Engineer: How does an antibody grip a largely helical surface where greasy side chains lie among arginines, a lysine and a few acids? It has to cover the hydrocarbon without stranding the charges. The target is a bacterial anti-sigma factor antagonist, and the binder is an antibody Fv.

Target: MQIQDRKVDDILVVQPLEKRIDASVATEFKGKMVDWINTGSTRIVLDLSNVDFIDSSGLGAIVSSLKTIGNNGDLVISGIKETVMSLFRLTRMNRVFQIFSSEQEAIQALSKR

Starting design: VH: QVQLVQSGAEVRKPGASVTVSCKTSGYTFTNSFIVWVRQAPGQGLEWMGVIHPKFGITYFAQKFKGRVTLTRDTSTSTVFMELSSLRSDDTAIYYCARLEIEYDSSGRLTVSEFWGQGTLVTVSS VL: DIVMTQSPLSLPVTPGEAASISCRSSQSLSDSDEESYLDWYLQKPGQSPQLLIYLASNRYTGVPHRFSGSGSGTEFTLKISRVEAEDVGVYYCMQKLGDPTFGQGTKVEIK

Modelled complex:
């Protein structure tokens, strides 16, 4: 699974390069998120701007990452495409996650905390 | 195949609490969302909230925030809805439903919903 | 909350006739993704609600083709091309764009 990551101050920006976050990559994606969180990167922007498709396994991996952070940090989402937003709306995950239209907005929001 | 079985009818006095259980079978408990909806006698449907059973992540309608609690026991594949500070207008049939959302081979969203049988909760003095 | 208004509230029909139920929302049920976040449910006498149509126009698995949904923005319609006796019950629209809310229901019954 191809993922780009970078730091802006103490904020980790994670950008999957895959078009799909499905069962074929969900375990690997979750593993990388857990590793980052466990090594101290607990303020995360998940940029989904390249992602066209997320299935129930992919959504589970994203929800699992939020659970792993718990009260010790923040996980916010940016760049969500319309097909993926539909999934989030139908599951109410758009009410659980803070969602921004761009990485820049997400980084600004986390920086003000 | 997918089955949601709710606990039996309850009678409570105003000011009390009630818990309704929703036991699920025939699917993976942890990969779905359980929604709660109620229906007062002779009235329409009212959405209350949702839980992701594996992680216990929840979201509630504003009307019910502070009075409704959703929890789960993953070992028994059961979700629990507790409503506190009961009033007479909380008399209703309470339903649980399983929500699944999948993409088909063409990339279109498909929806699956499976409903419990309902639980009557009566609040009377 | 987004208010859903159904009409008619009562709809007596003769078997074999067409039936039409409308649903109006207090604001558009579309967002940037062009989906219309409106579902239709049927509650038959003594039963739990069952999904008929999701996202305005998609028939749920096993729903007969005589049921169709249409509309966008604030105006939505459920049509039953030829009503059968098993179609009696209360029909609800529900929006999922915001916190879900239901219409008041339309009782369909045989004359």
């Amino acid at each position: 699974m191809q993922i780009q990551d970078r730091k802006v101050d103490d904020i980790l920006v994670v950008q999957p390069l895959e078009k799909r976050i499905d069962a074929s990559v969900a375990t690997e994606f979750k593993g990388k998120m857990v590793d980052w969180i466990n090594t101290g990167s607990t303020r995360i922007v998940l940029d989904l701007s390249n992602v066209d498709f997320i299935d129930s396994s992919g959504l589970g991996a994203i929800v699992s990452s939020l659970k792993t952070i718990g009260n010790n940090g923040d996980l916010v989402i940016s760049g969500i495409k319309e097909t993926v937003m539909s999934l989030f709306r139908l599951t109410r995950m758009n009410r659980v996650f803070q969602i921004f239209s761009s990485e820049q907005e997400a980084i600004q929001a986390l920086s003000k905390r | 195949q997918v089955q949601l079985v709710q606990s039996g009818a309850e009678v409570r006095k105003p000011g009390a609490s009630v818990t309704v259980s929703c036991k699920t079978s025939g699917y993976t408990f942890t990969n779905s969302f359980i929604v709660w909806v109620r229906q007062a006698p002779g009235q329409g449907l009212e959405w209350m909230g949702v839980i992701h059973p594996k992680f216990g992540i929840t979201y509630f309608a504003q009307k019910f925030k502070g009075r409704v609690t959703l929890t789960r026991d993953t070992s028994t594949s059961t979700v629990f809805m507790e409503l506190s500070s009961l009033r007479s207008d909380d008399t209703a049939i309470y339903y649980c439903a399983r929500l699944e959302i999948e993409y088909d081979s063409s990339g279109r969203l498909t929806v699956s919903e499976f409903w419990g049988q309902g639980t009557l909760v009566t609040v009377s003095s | 909350d987004i208010v859903m208004t159904q009409s008619p509230l009562s709809l007596p029909v003769t078997p074999g006739e067409a039936a039409s139920i409308s649903c109006r929302s207090s604001q558009s049920l579309s967002d940037s993704d062009e989906e219309s976040y409106l579902d239709w449910y049927l509650q038959k006498p003594g039963q739990s609600p069952q999904l008929l149509i999701y996202l305005a126009s998609n028939r749920y698995t096993g729903v007969p083709h005589r049921f169709s949904g249409s509309g966008s923005g604030t105006e939505f319609t459920l049509k039953i091309s030829r009503v059968e006796a098993e179609d009696v019950g209360v029909y609800y629209c529900m929006q999922k764009l915001g916190d879900p809310t239901f219409g008041q229901g339309t009782k369909v019954e045989i004359k």

Analyst: Numbering runs sequentially along each chain, and I mark binder residues VH or VL. Every structure and binding effect here is a computer prediction, not a measurement.

Engineer: One candidate combines VH L99→G with VL Y37→F. L99 grazes target L90, while Y37 hydrogen-bonds to target S86 and lies against R89 and L90. What happens?

Analyst: It ranks far worse, with no reliable binding pose. Phenylalanine lacks the hydroxyl for that bond, and glycine may loosen the VH loop, but either swap could be responsible.

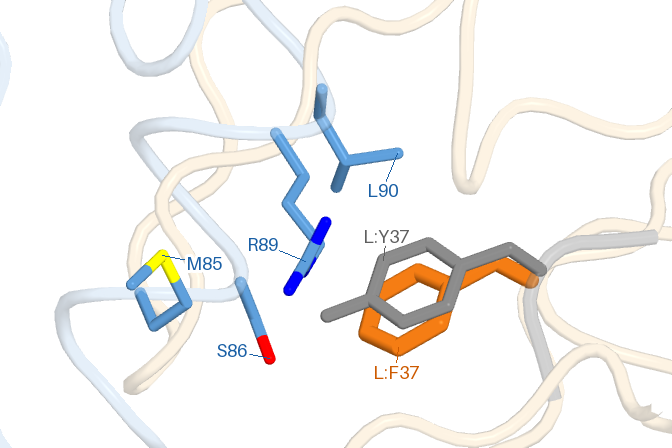
VL Y37→F is overlaid on the earlier pose near target S86, R89 and L90, with the old side chain gray, the new one orange and the target blue. Each close-up shows one of several predicted models, with close polar atoms joined by dashes; the text counts only contacts that most of the models share.

Engineer: What about VH Y103→K? The tyrosine rests on target F53 and I54 and hydrogen-bonds to the backbone of T83.

Analyst: It is a poorer predicted binder, and its placement is uncertain. A flexible, charged lysine probably cannot replace a broad ring on those hydrophobic residues.

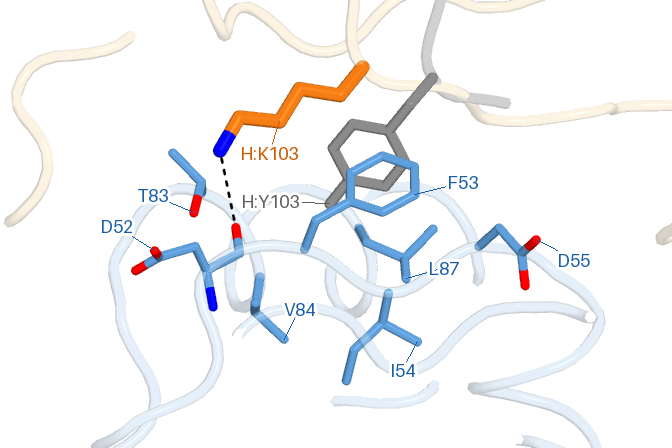
VH Y103→K is shown beside target F53, I54 and T83.

Engineer: VL K96 touches target L90 and makes a backbone hydrogen bond to R92. How does K96→S do?

Analyst: Computed binding goes up, making this the best design so far. Serine only brushes target R92, so added contact is not the explanation. Removing a positive charge near the target's arginines may be.

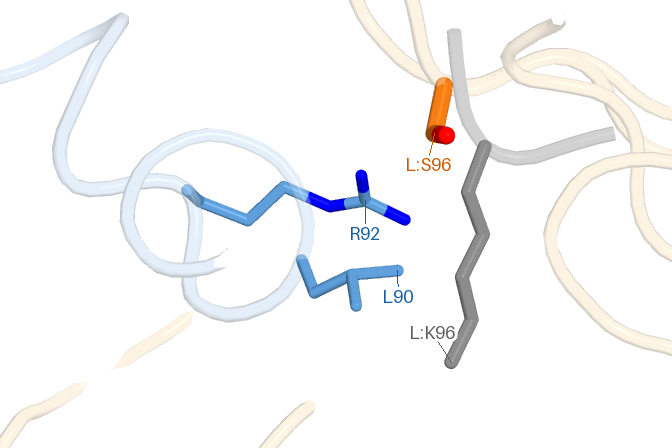
VL K96→S is shown with target L90 and R92.

Engineer: VH F33 covers target L59, T91 and M93. Does F33→V matter?

Analyst: The ranking holds about level, and F33 stays. Valine retains only target T91, but VH H52 picks up M93 and VH F55 picks up L59. Those neighbors may compensate, although some contact with target S64 and L90 is lost.

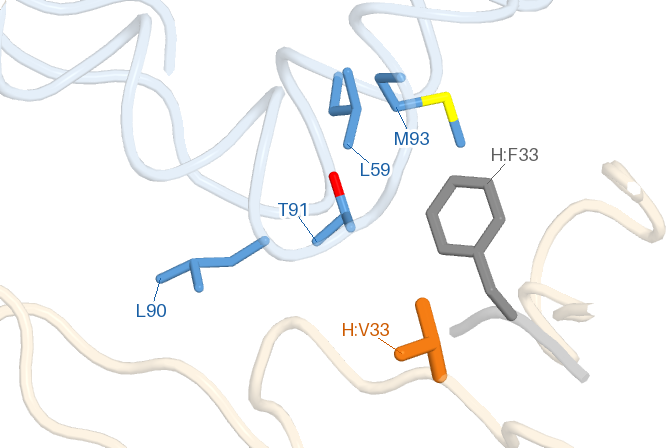
VH F33→V is shown near target L59, T91 and M93.

Engineer: And VH Y59→R, where the tyrosine leans on target R95?

Analyst: Computed binding goes down sharply, and no trustworthy pose emerges. An aromatic ring can lie comfortably along an arginine, whereas another positive charge probably repels it.

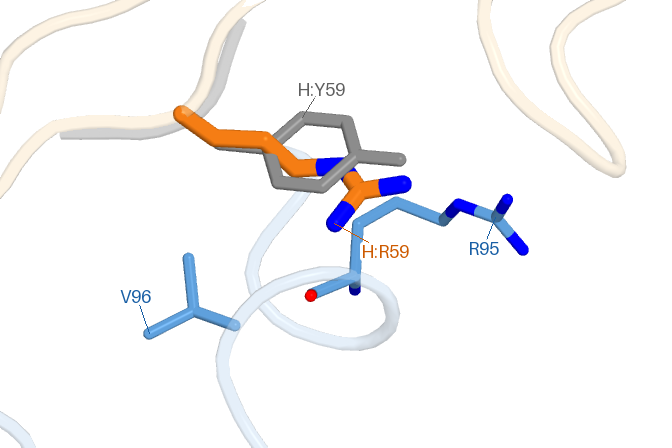
VH Y59→R is overlaid on the earlier pose beside target R95 and V96.

Engineer: Take VH F55→V with VH G107→D. F55 contacts target G60, V63 and S64, with a backbone hydrogen bond to K67. G107 has no stable partner.

Analyst: The pair ranks better, and both swaps carry forward. V55 sits against target V63, S64 and K67, while D107 forms a salt bridge with target R20 and touches F53. The new charge pair is a plausible reason, but its share cannot be separated from the valine's.

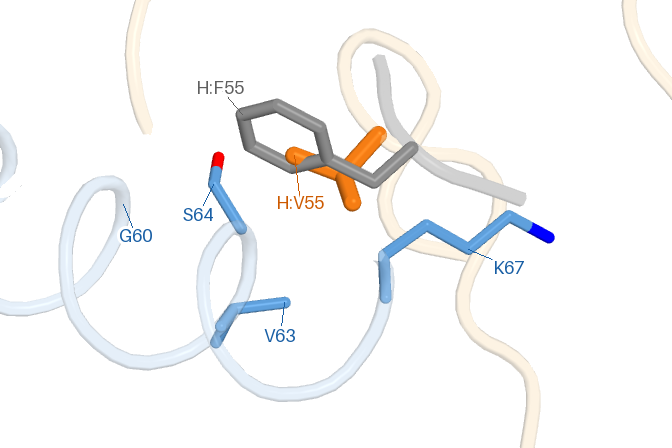
VH F55→V is shown against target G60, V63, S64 and K67.

Engineer: VL E35 makes only glancing contact with target S86. What does E35→K do?

Analyst: It gives a better predicted binder, the best design so far. Lysine hydrogen-bonds to target S86, and VL D33 replaces VL E34 as the acid close to target E82. This loop is crowded with acids, so making it less negative may ease its approach to that glutamate.

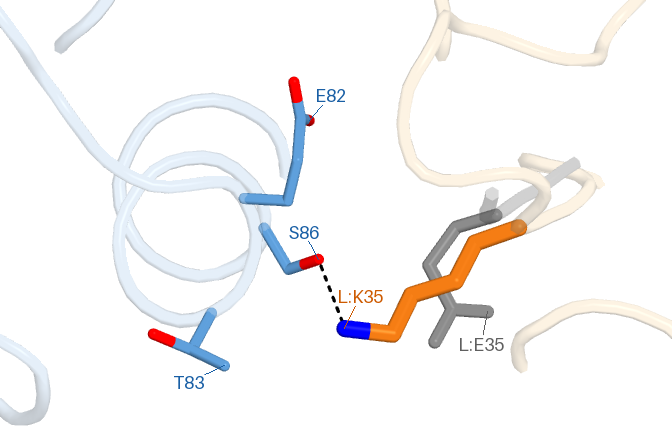
VL E35→K is shown near target E82, T83 and S86.

Engineer: VL L97 lies against target R89. How about L97→W?

Analyst: Computed binding goes up, and the tryptophan is kept. It holds that contact and adds a backbone hydrogen bond to target R89. VL D31 gives up its salt bridge with R89 and now touches target E82, while VL D33 no longer crowds that acid. A broad ring against the arginine may help outweigh the lost bridge.

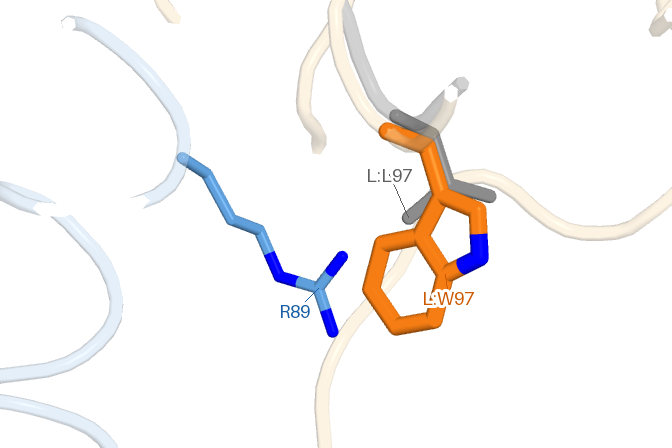
VL L97→W is shown beside target R89.

Engineer: VH I101 meets target L87 and L90. What if it shrinks, with I101→V?

Analyst: Predicted binding is essentially unchanged, so I101 remains. Valine reaches both leucines and target T91, while VH E102 gains contact with target S56 and VH L109 loses S86. Either branched hydrophobic side chain seems to serve.

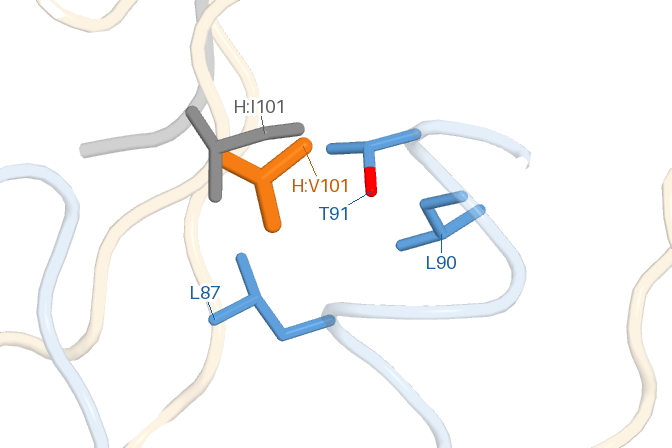
VH I101→V is shown with target L87, L90 and T91.

Engineer: Consider VH H52→M with VL D33→E. H52 skims target G60, and D33 touches target E82.

Analyst: This candidate ranks better and becomes the best design so far. M52 reaches target V63, a natural partner for a flexible, nonpolar side chain. E33 still touches target E82, and VL S32 gains a backbone hydrogen bond to it. Either swap, or both, could account for the gain.

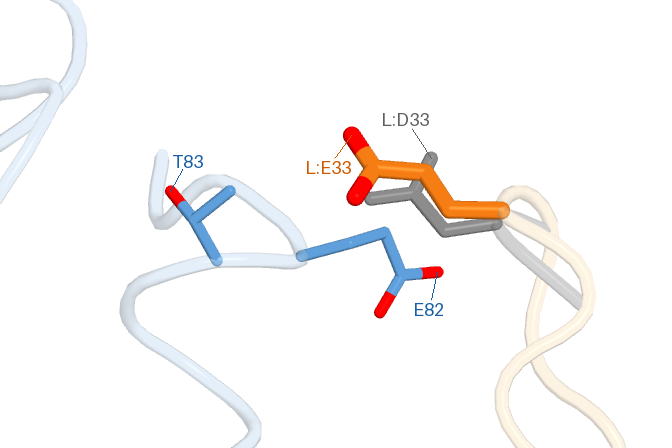
VL D33→E is shown near target E82 and T83.

Engineer: What about VH F33→Y with VL P100→L? F33 spans target L59, T91 and M93, and P100 sits against target R92.

Analyst: That is a far poorer predicted binder. Y33 keeps target T91 but shifts to S56 and L87, and L100 moves to target L90. VH W47 loses target R92, and VH Y59 loses a hydrogen bond to R95. The fit around those arginines appears disrupted, though neither swap is tested alone.

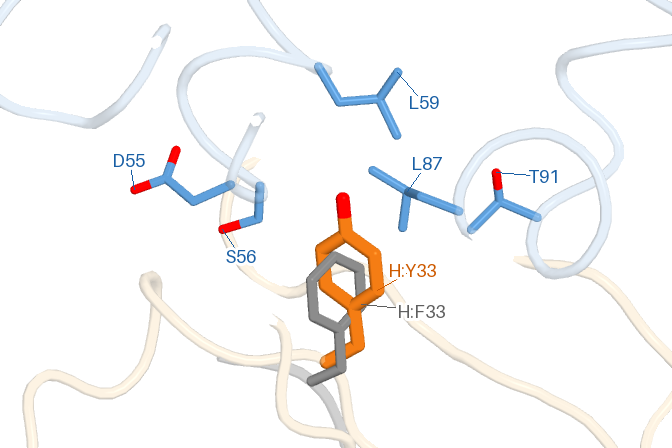
VH F33→Y is shown near target S56, L59, L87 and T91, with the old binder overlaid on the new pose.

Engineer: Another pairing is VL D31→K with VL Y37→H. D31 touches target E82, acid against acid. Y37 hydrogen-bonds to target S86 and contacts R89 and L90.

Analyst: Computed binding goes down, and neither swap is kept. K31 touches target E82 without forming a salt bridge, and VL S32 loses its hydrogen bonds there. H37 preserves the bond to target S86 but no longer reaches L90. Those losses may outweigh any relief of repulsion, and I cannot assign them to one swap.

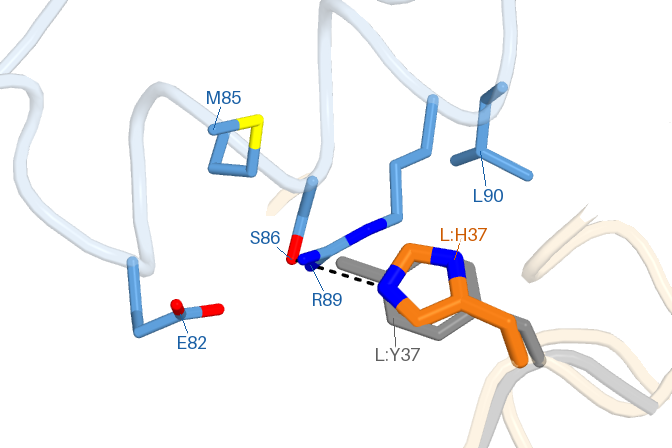
VL Y37→H is shown with target S86, R89 and L90.

Engineer: How do VH F33→L and VH V50→P fare together? F33 lies over target L59, T91 and M93, and V50 touches target R92.

Analyst: They rank far worse, leaving no dependable pose. Since valine is tolerated at VH 33, I suspect the proline, which removes a backbone hydrogen-bond donor and can distort a strand. The leucine could still contribute.

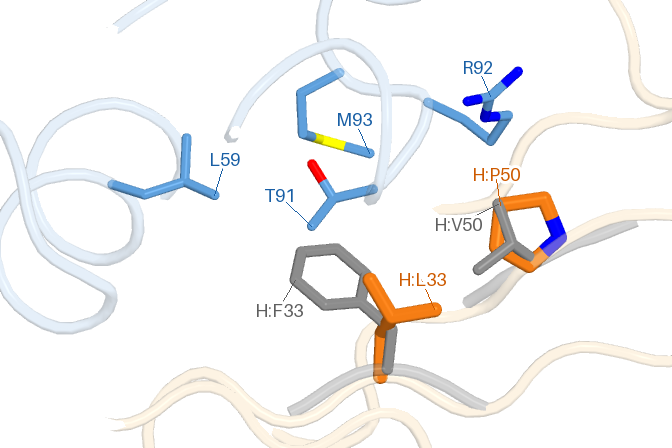
VH F33→L and V50→P are overlaid on the earlier pose near target L59, T91, R92 and M93.

Engineer: VL S32 hydrogen-bonds to target E82 through both backbone and side chain. Does S32→H change things?

Analyst: It ranks about the same, and serine stays. Histidine keeps the backbone bond and rests against target E82, which may offset the missing side-chain bond.

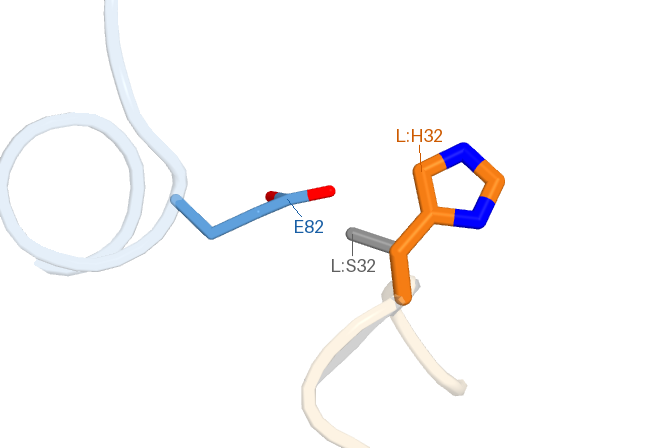
VL S32→H is shown beside target E82.

Engineer: VH V55 contacts target V63, S64 and K67. What comes of V55→T?

Analyst: Computed binding hardly moves, so valine is retained. Threonine holds target V63 and S64 but lets go of K67, while VL K35 gains a hydrogen bond to the backbone of target E82. The similar branched shape is probably enough here.

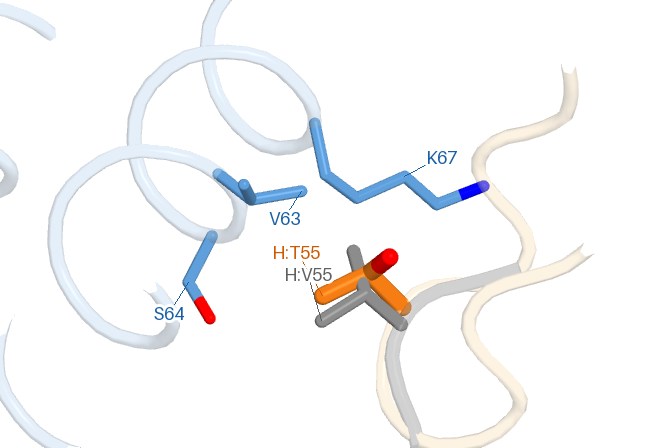
VH V55→T is shown near target V63, S64 and K67.

Engineer: And VL K35→V, given that the lysine hydrogen-bonds to target S86?

Analyst: It is a comparable predicted binder, and K35 stays. Valine just grazes target S86, and VL S32 loses its backbone bond to target E82. This suggests that the earlier gain from E35→K owes more to removing the acid than to lysine's charge or hydrogen bond.

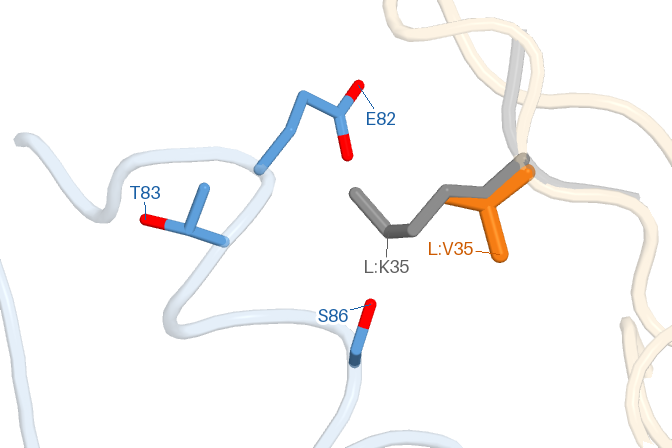
VL K35→V is shown with target E82, T83 and S86.

Engineer: Which design comes out on top overall?

Analyst: The one carrying VH H52→M, F55→V and G107→D, with VL D33→E, E35→K, K96→S and L97→W. It ranks far better than the start, and its interface is predicted with confidence.

Final design: VH: QVQLVQSGAEVRKPGASVTVSCKTSGYTFTNSFIVWVRQAPGQGLEWMGVIMPKVGITYFAQKFKGRVTLTRDTSTSTVFMELSSLRSDDTAIYYCARLEIEYDSSDRLTVSEFWGQGTLVTVSS VL: DIVMTQSPLSLPVTPGEAASISCRSSQSLSDSEEKSYLDWYLQKPGQSPQLLIYLASNRYTGVPHRFSGSGSGTEFTLKISRVEAEDVGVYYCMQSWGDPTFGQGTKVEIK

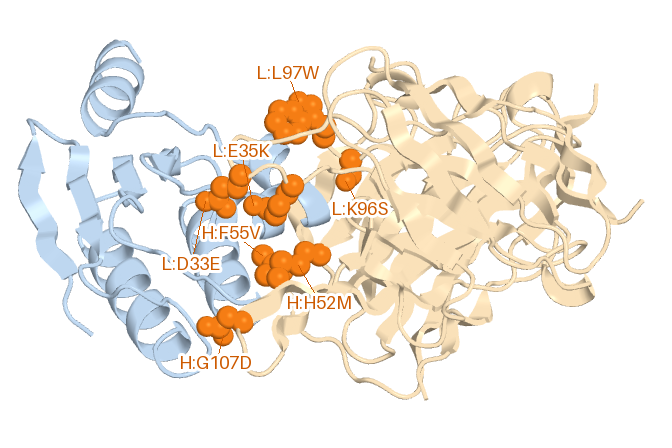
The whole final complex shows the target in pale blue and the binder in pale orange, with side chains that differ from the start as orange spheres.

Engineer: So what does this target want from a binder?

Analyst: The predictions favor nonpolar cover for its hydrophobic patches. VH F33, M52, V55 and I57 cover the area around target L59, V63 and M93, while VH I101 and L109 and VL Y37 gather around target L90. Valine serves about as well at VH 33 or 101, as does threonine at VH 55.

They also favor aromatic rings at VH Y103 against target F53, VH Y59 against R95, and VL W97 against R89. Target R92 is held by VH W47 and V50, VL P100, and the backbone of VL S96 and G98. Acids suit the places where they can pair with arginine: VH D107 with target R20, and VL D99 with R95.

They argue against positive charges in place of VH Y59 or Y103, lysine at VL 96, and glutamate at VL 35. Replacing VL Y37, VL P100 or VH V50 also looks risky, although each loses ground only alongside another swap.